User: A phenylalanine stands out on a loop near the end of my target, a VapC family toxin of a type II toxin-antitoxin system from Mesorhizobium.

The target sequence: MRDLPSDIDADVVIEVSRLIDDAEVLLPLPVHELVKRIRTTMQARLSDHAIEELVVEMASTRGLPMVFDNV

The starting minibinder: PPLKKVEVDVLAFSDDGSDHQVIEAEIDEDGRISIEVTVPPGTDRLFANAVPDLKDPKVFYNKTLTVTEKSDEDIIITIEMEPQILQ

Backbone model:
Amino acid sequence: MRDLPSDIDADVVIEVSRLIDDAEVLLPLPVHELVKRIRTTMQARLSDHAIEELVVEMASTRGLPMVFDNV
Amino acid sequence: PPLKKVEVDVLAFSDDGSDHQVIEAEIDEDGRISIEVTVPPGTDRLFANAVPDLKDPKVFYNKTLTVTEKSDEDIIITIEMEPQILQ
Repeated sequence: MRDLPSDIDADVVIEVSRLIDDAEVLLPLPVHELVKRIRTTMQARLSDHAIEELVVEMASTRGLPMVFDNV
Repeated sequence: PPLKKVEVDVLAFSDDGSDHQVIEAEIDEDGRISIEVTVPPGTDRLFANAVPDLKDPKVFYNKTLTVTEKSDEDIIITIEMEPQILQ
């Protein structure tokens, strides 16, 4: 079973969790918009695909519908 | 009764990147979706997602799978999903 990317620390997971909590008001969650916001907030320490995987995993665990709109 | 169609987003994750496909699928009489997807070598996680009614997403689908097969070639995987109800 794959663990989270090896470069993710707990502070990143906490901040992503907080941003998902803020976005839960408007469902389905706009995954690509969240990835963009996380990259801006987190000083781009993670690749876009690692951020996307984290967002998807955390939102799925919370039972949230998602949308992958490219605009 | 006629089966509904939905677009399924399939994300394939590896250490080096991700792949995103959109697959048209049918929701069967039991409310289930079954799709077959071809994913790149090195994929170790799959995520599938569908929201039949974006304006009212109370019924939706998502599923995470771990890919344990190791191959230098594309991998064909069947993903079966049950409907979920938004709380």

How do they meet?

Reply: That ring is the target's Phe68, which rests against the binder's strands at Asp9, Leu11, His20, Phe47 and Asn49. Nearby, a target helix presents Glu52, Glu53 and Glu57. All structures and binding effects here come from computation, not measurement. Each candidate is compared with the reference, the best design so far.

User: What does glutamate in place of the binder's Leu54 do?

Reply: It is predicted to be harmless, without any gain. The loop leucine only grazes the target's Pro28 and Val67. Glutamate leans on Val67 but nears the target's Asp69, so contact and repulsion may cancel.

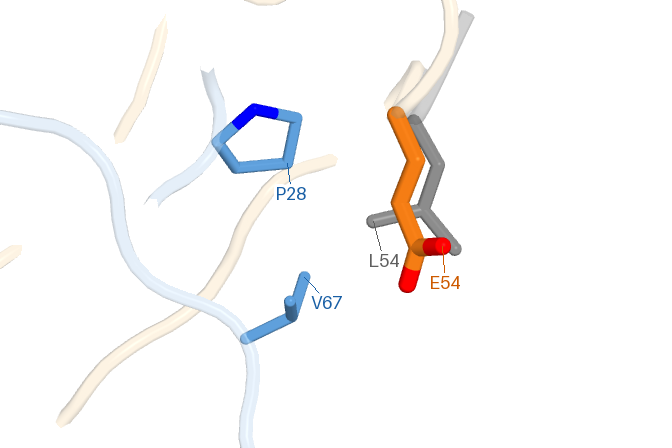
Glutamate in place of Leu54 near the target's Pro28 and Val67, with the old side chain gray, the new orange and target residues blue. Dashes in these pictures mark polar contacts in a single prediction; a bond that most other predictions lack is treated as absent in the text.

User: And phenylalanine in place of Leu11, proline in place of Arg45 and glutamate in place of Leu86?

Reply: The modelled interaction gets far weaker, with no reliable placement of the binder. Originally, Leu11 meets the target's Glu52 and Phe68, Arg45 pairs with its Glu57, and Leu86 touches its Leu27. Proline may disrupt the strand, but no substitution is isolated.

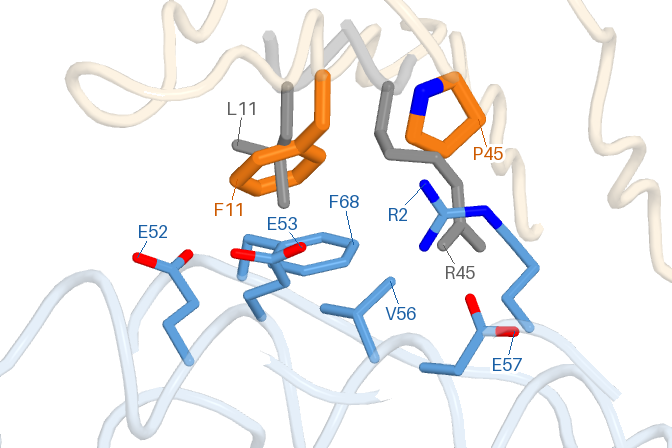
Phenylalanine in place of Leu11 and proline in place of Arg45, with the target's Arg2, Glu52, Glu57 and Phe68.

User: What about aspartate in place of Arg45?

Reply: It ranks about level. The salt bridge to the target's Glu57 goes and the new acid nears its Glu53, but hydrogen bonds to the backbone of its Met1 and Arg2 may compensate.

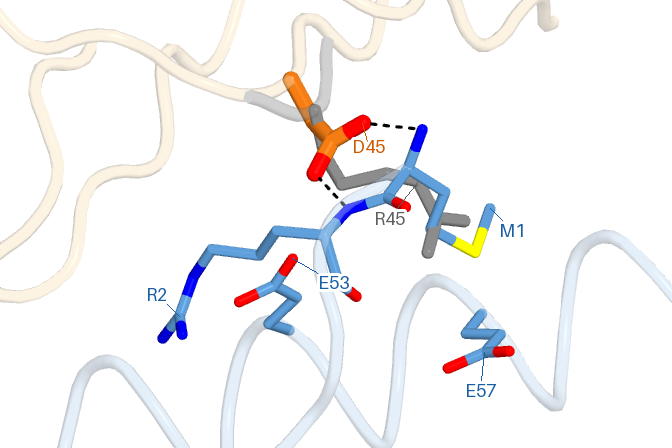
Aspartate in place of Arg45, with the target's Met1, Arg2, Glu53 and Glu57.

User: Glutamine in place of Asn62?

Reply: This is predicted to improve binding and becomes the reference. Asparagine on this strand hardly reaches the target. Glutamine, one carbon longer, hydrogen bonds to the backbone of the target's Leu64, which plausibly explains the gain.

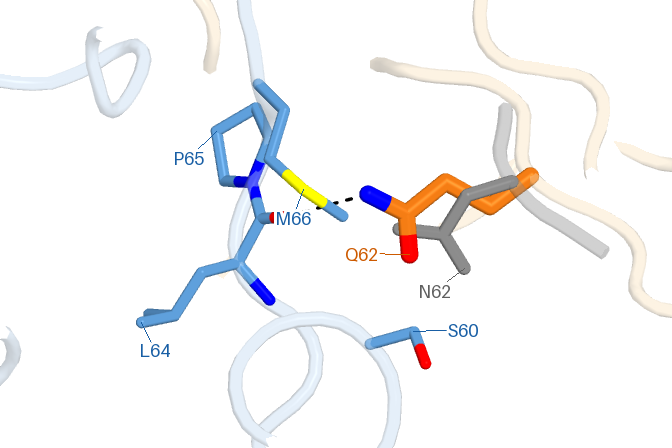
Glutamine in place of Asn62, with the target's Ser60, Leu64 and Met66.

User: Serine in place of Asp44?

Reply: Predicted binding hardly moves. Serine, on the same strand as Arg45, gives up aspartate's salt bridge to the target's Arg2, so that pairing appears dispensable.

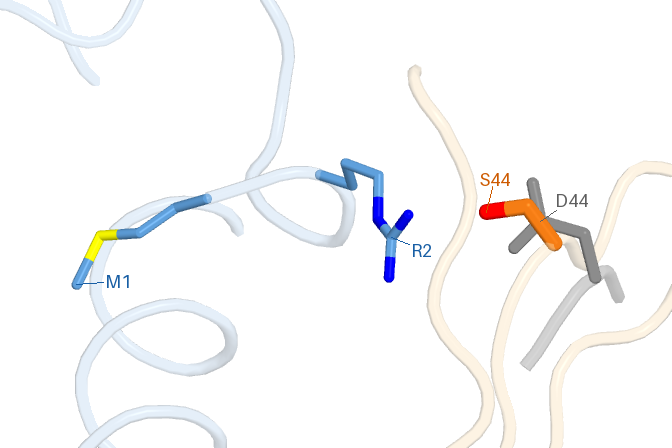
Serine in place of Asp44, near the target's Met1 and Arg2.

User: Valine in place of Ile35?

Reply: The ranking is essentially unchanged. Neither side chain on this strand keeps contact with the target.

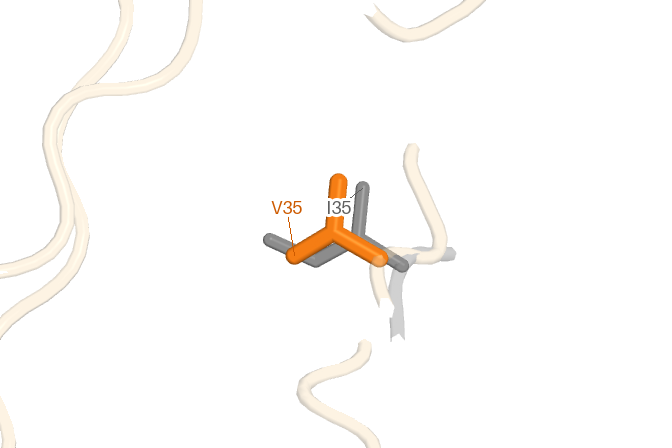
Valine in place of Ile35, with no target residue close enough to draw.

User: How does leucine in place of Phe60 fare?

Reply: It is predicted to diminish binding. From a binder loop, the phenylalanine ring covers the target's Gly63, Leu64 and Pro65. Leucine keeps only Pro65, suggesting that this stretch suits a broad, flat side chain.

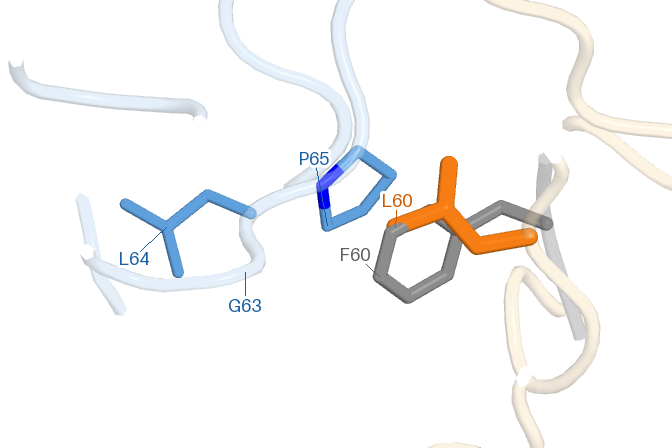
Leucine in place of Phe60, with the target's Gly63, Leu64 and Pro65.

User: Suppose we combine serine in place of Pro1, valine in place of Ile35 and glutamate in place of Leu54?

Reply: The modelled interaction gets stronger, and all three join Gln62 in the reference. Only Glu54 touches the target, again at Val67 and near Asp69. Valine and glutamate are each neutral alone on earlier references, and serine is untested alone, so the contacts leave the gain unexplained.

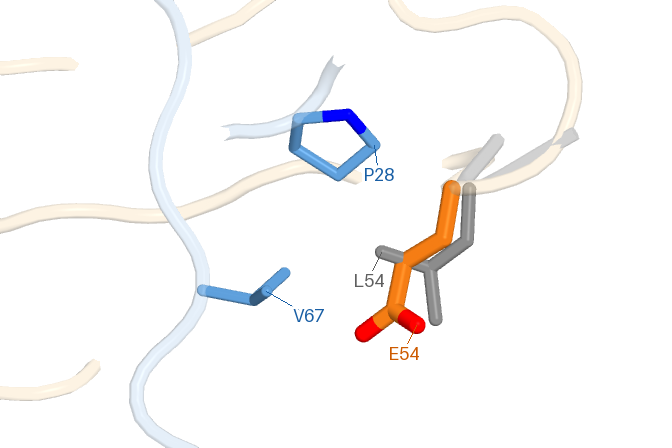
Glutamate in place of Leu54, beside the target's Pro28 and Val67.

User: Tyrosine in place of Leu11?

Reply: That ranks lower. Tyrosine keeps this strand position's contacts with the target's Glu52 and Phe68, and adds hydrogen bonds to its His32 and Glu52. The contacts don't explain the drop, though the extra bulk or burying a hydroxyl may be costly.

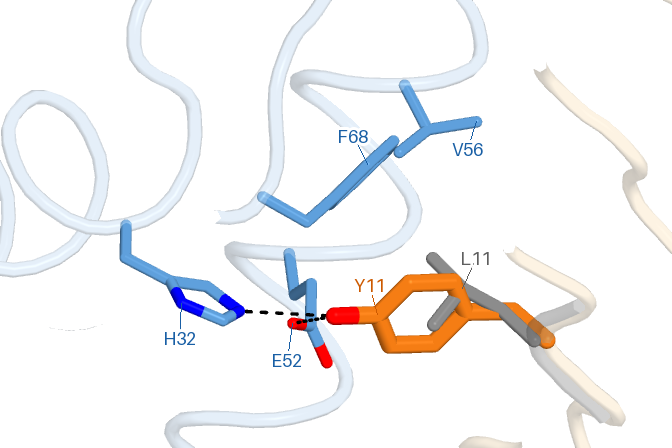
Tyrosine in place of Leu11, with the target's His32, Glu52 and Phe68.

User: Tryptophan in place of Phe60?

Reply: It is predicted to impair binding. Like leucine, it retains the target's Pro65 but loses Gly63 and Leu64. Since smaller and larger side chains both fall short, shape probably matters more than hydrophobic bulk.

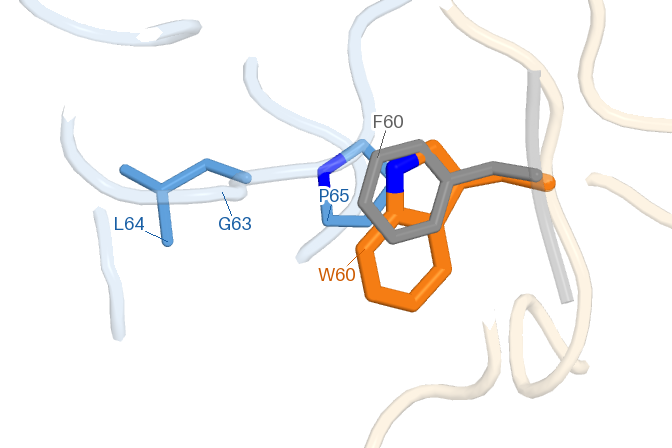
Tryptophan in place of Phe60, with the target's Gly63, Leu64 and Pro65.

User: Take tyrosine in place of Ser14, lysine in place of Asp15 and leucine in place of Phe60.

Reply: Together they are predicted to be harmful. The first two lose glancing contact with the target's His49, and leucine again holds only its Pro65. Leucine's earlier result suggests it contributes to the drop.

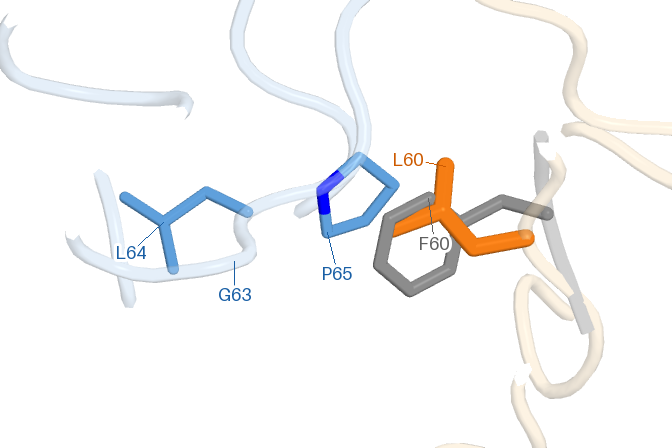
Leucine in place of Phe60, against the target's Gly63, Leu64 and Pro65.

User: Arginine in place of Asn49, methionine in place of Glu54 and isoleucine in place of Phe60?

Reply: This candidate ranks far lower, and its position on the target is uncertain. In the reference, Asn49 hydrogen bonds to the backbone of the target's Met66 and touches its Phe68, a spot arginine might crowd. Phe60's ring and Glu54's contact with the target's Val67 go too, so the cause stays open.

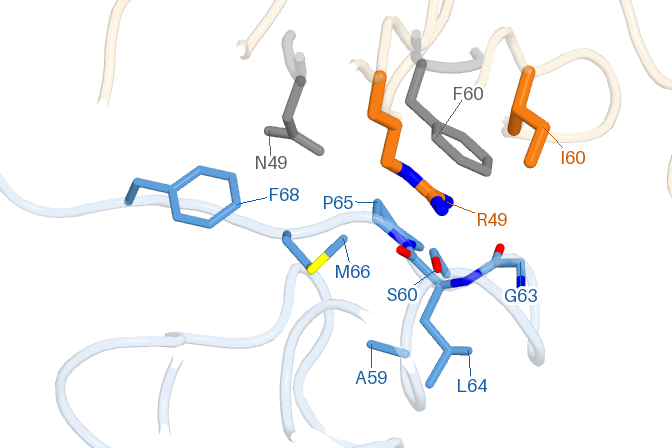
Arginine in place of Asn49 and isoleucine in place of Phe60, with the target's Gly63, Pro65, Met66 and Phe68.

User: Asparagine in place of Gly17?

Reply: It makes no clear difference to predicted binding. Glycine brushes the target's His49, while asparagine's backbone hydrogen bonds to it, perhaps too peripherally to matter.

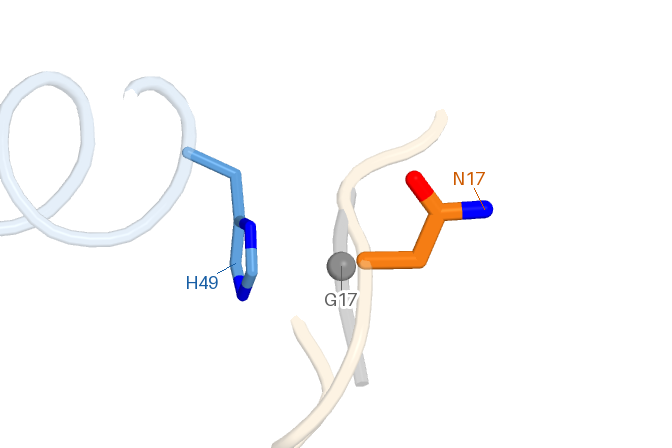
Asparagine in place of Gly17, beside the target's His49.

User: Isoleucine in place of Pro57?

Reply: The substitution is predicted to be harmless, and the reference stays. Both loop residues nestle against the target's Leu27, Pro28 and Pro65, so a nonpolar side chain may suffice.

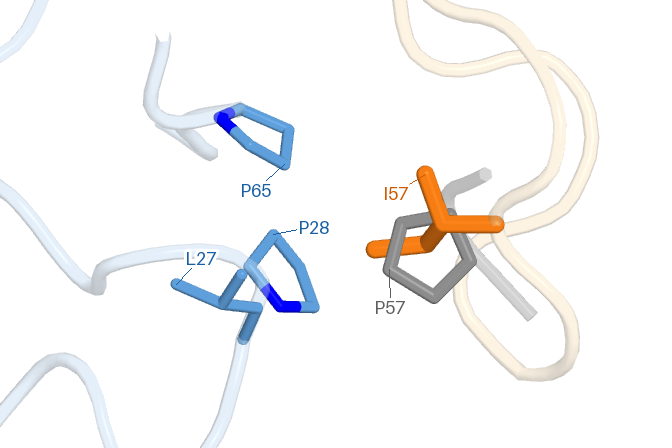
Isoleucine in place of Pro57, with the target's Leu27, Pro28 and Pro65.

User: What of lysine in place of Phe13, alanine in place of Asp16 and asparagine in place of Gln62?

Reply: The modelled interaction gets weaker. Lysine keeps phenylalanine's contact with the target's Glu53 and adds a salt bridge to its Glu52, while alanine loses a light touch on its His49. Asparagine here bonds to the target's Ser60 and Leu64 backbone. Elsewhere, the binder's Ser18 loses its hydrogen bond to Glu52, and Phe47 leaves Ser60. The new polar contacts may not repay those losses.

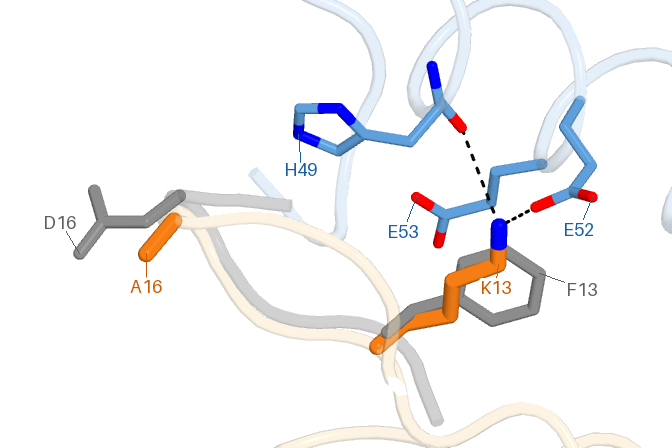
Lysine in place of Phe13 and alanine in place of Asp16, with the target's His49, Glu52 and Glu53.

User: Serine in place of Asp9, arginine in place of Gln62 and glutamate in place of Thr64?

Reply: These are predicted to diminish binding greatly. Serine still touches the target's Phe68, but arginine rests on its Ser60 and Gly63 without the Leu64 hydrogen bond. Where threonine made no lasting contact, glutamate approaches the target's Glu57. The lost bond and the repulsion could both contribute.

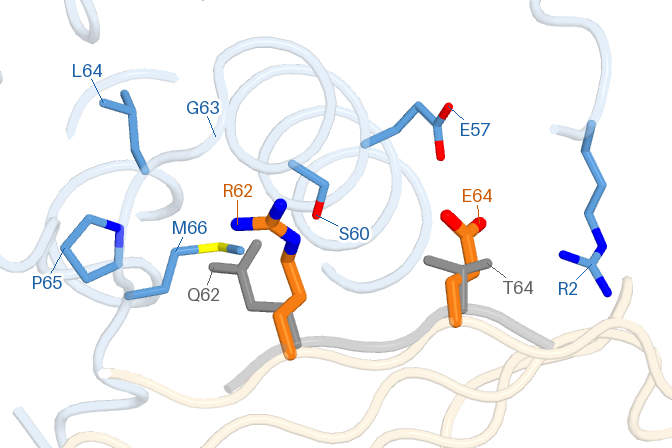
Arginine in place of Gln62 and glutamate in place of Thr64, with the target's Glu57, Ser60, Gly63 and Leu64.

User: Histidine in place of Arg45, alanine in place of Glu54 and methionine in place of Gln62?

Reply: The combination ranks lower. Arg45's salt bridge, now to the target's Glu53, becomes a hydrogen bond, and alanine lets go of the target's Val67. Methionine has no amide for bonding to the target's Leu64, a plausible but unisolated cause.

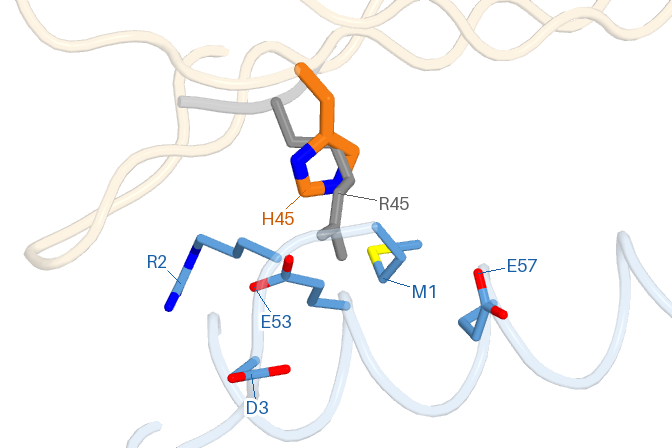
Histidine in place of Arg45, with the target's Arg2, Glu53 and Glu57.

User: Glycine in place of Asp16, tryptophan in place of Arg45 and alanine in place of Val51?

Reply: The modelled interaction holds steady. Tryptophan trades the salt bridge for a hydrogen bond to the target's Glu53 and lies against its Val56, which may balance out. Both loop positions, 16 and 51, only skim the target before and after.

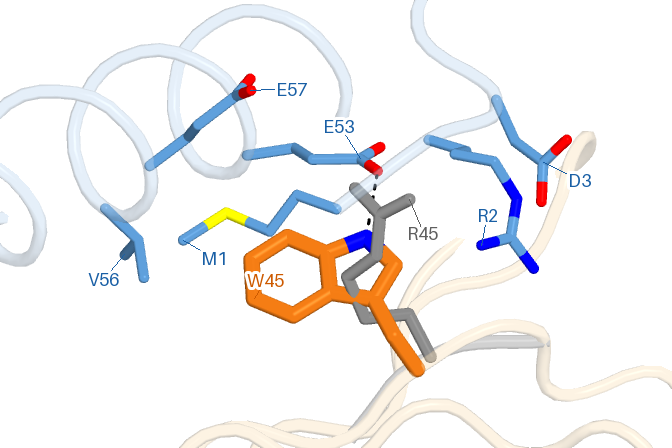
Tryptophan in place of Arg45, with the target's Glu53, Val56 and Glu57.

User: Leucine in place of Phe13, serine in place of Asp15 and asparagine in place of Gln62?

Reply: They are predicted to impair binding. Leucine preserves contact with the target's Glu53, and position 15 stays marginal. Asparagine misses the target's Leu64 backbone, and the binder's Arg45 loses its salt bridge. This fits glutamine's earlier advantage without isolating it.

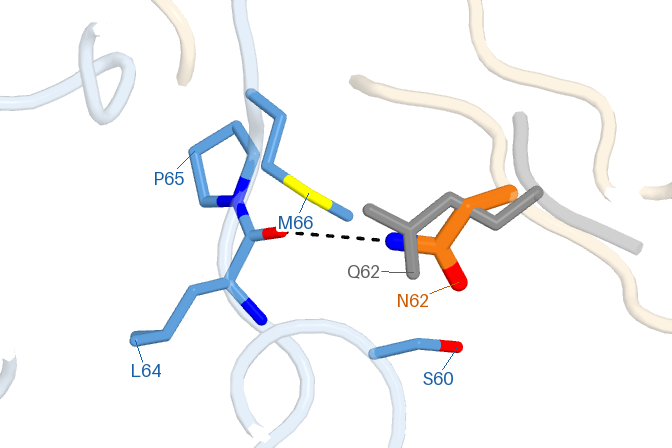
Asparagine in place of Gln62, with the target's Ser60, Leu64 and Met66.

User: Which design is best overall?

Reply: The reference carrying Ser1, Val35, Glu54 and Gln62. It ranks far higher than the start, with a confidently predicted interface.

Its sequence: SPLKKVEVDVLAFSDDGSDHQVIEAEIDEDGRISVEVTVPPGTDRLFANAVPDEKDPKVFYQKTLTVTEKSDEDIIITIEMEPQILQ

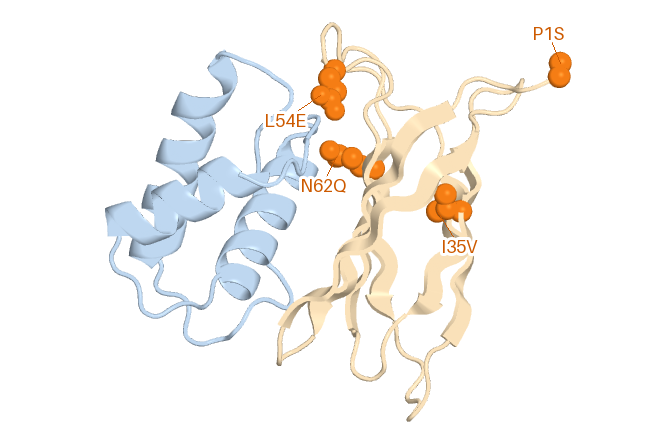
The final complex, target pale blue and binder pale orange, with side chains that differ from the start as orange spheres.

User: So what does this target want from a binder?

Reply: The predictions favor a close fit along the target's loop from Gly63 to Phe68. On the binder, that means phenylalanine at 60 across Gly63 to Pro65, glutamine at 62 reaching the Leu64 backbone, and leucine at 11 beside Phe68. The binder's Phe47 and Asn49 supply a central ring and an amide against the target's Met66 and Phe68, though neither is varied alone. Position 57 accepts proline or isoleucine against the target's Leu27 and Pro28, while 44, 45 and 54 tolerate changes of charge.

The predictions disfavor leucine or tryptophan at 60 and tyrosine at 11. Less certainly, since the evidence comes from combinations, they argue against proline at 45, arginine at 49 or 62, and an acid at 64 facing the target's Glu57. An added hydrogen bond or salt bridge does not by itself promise stronger predicted binding.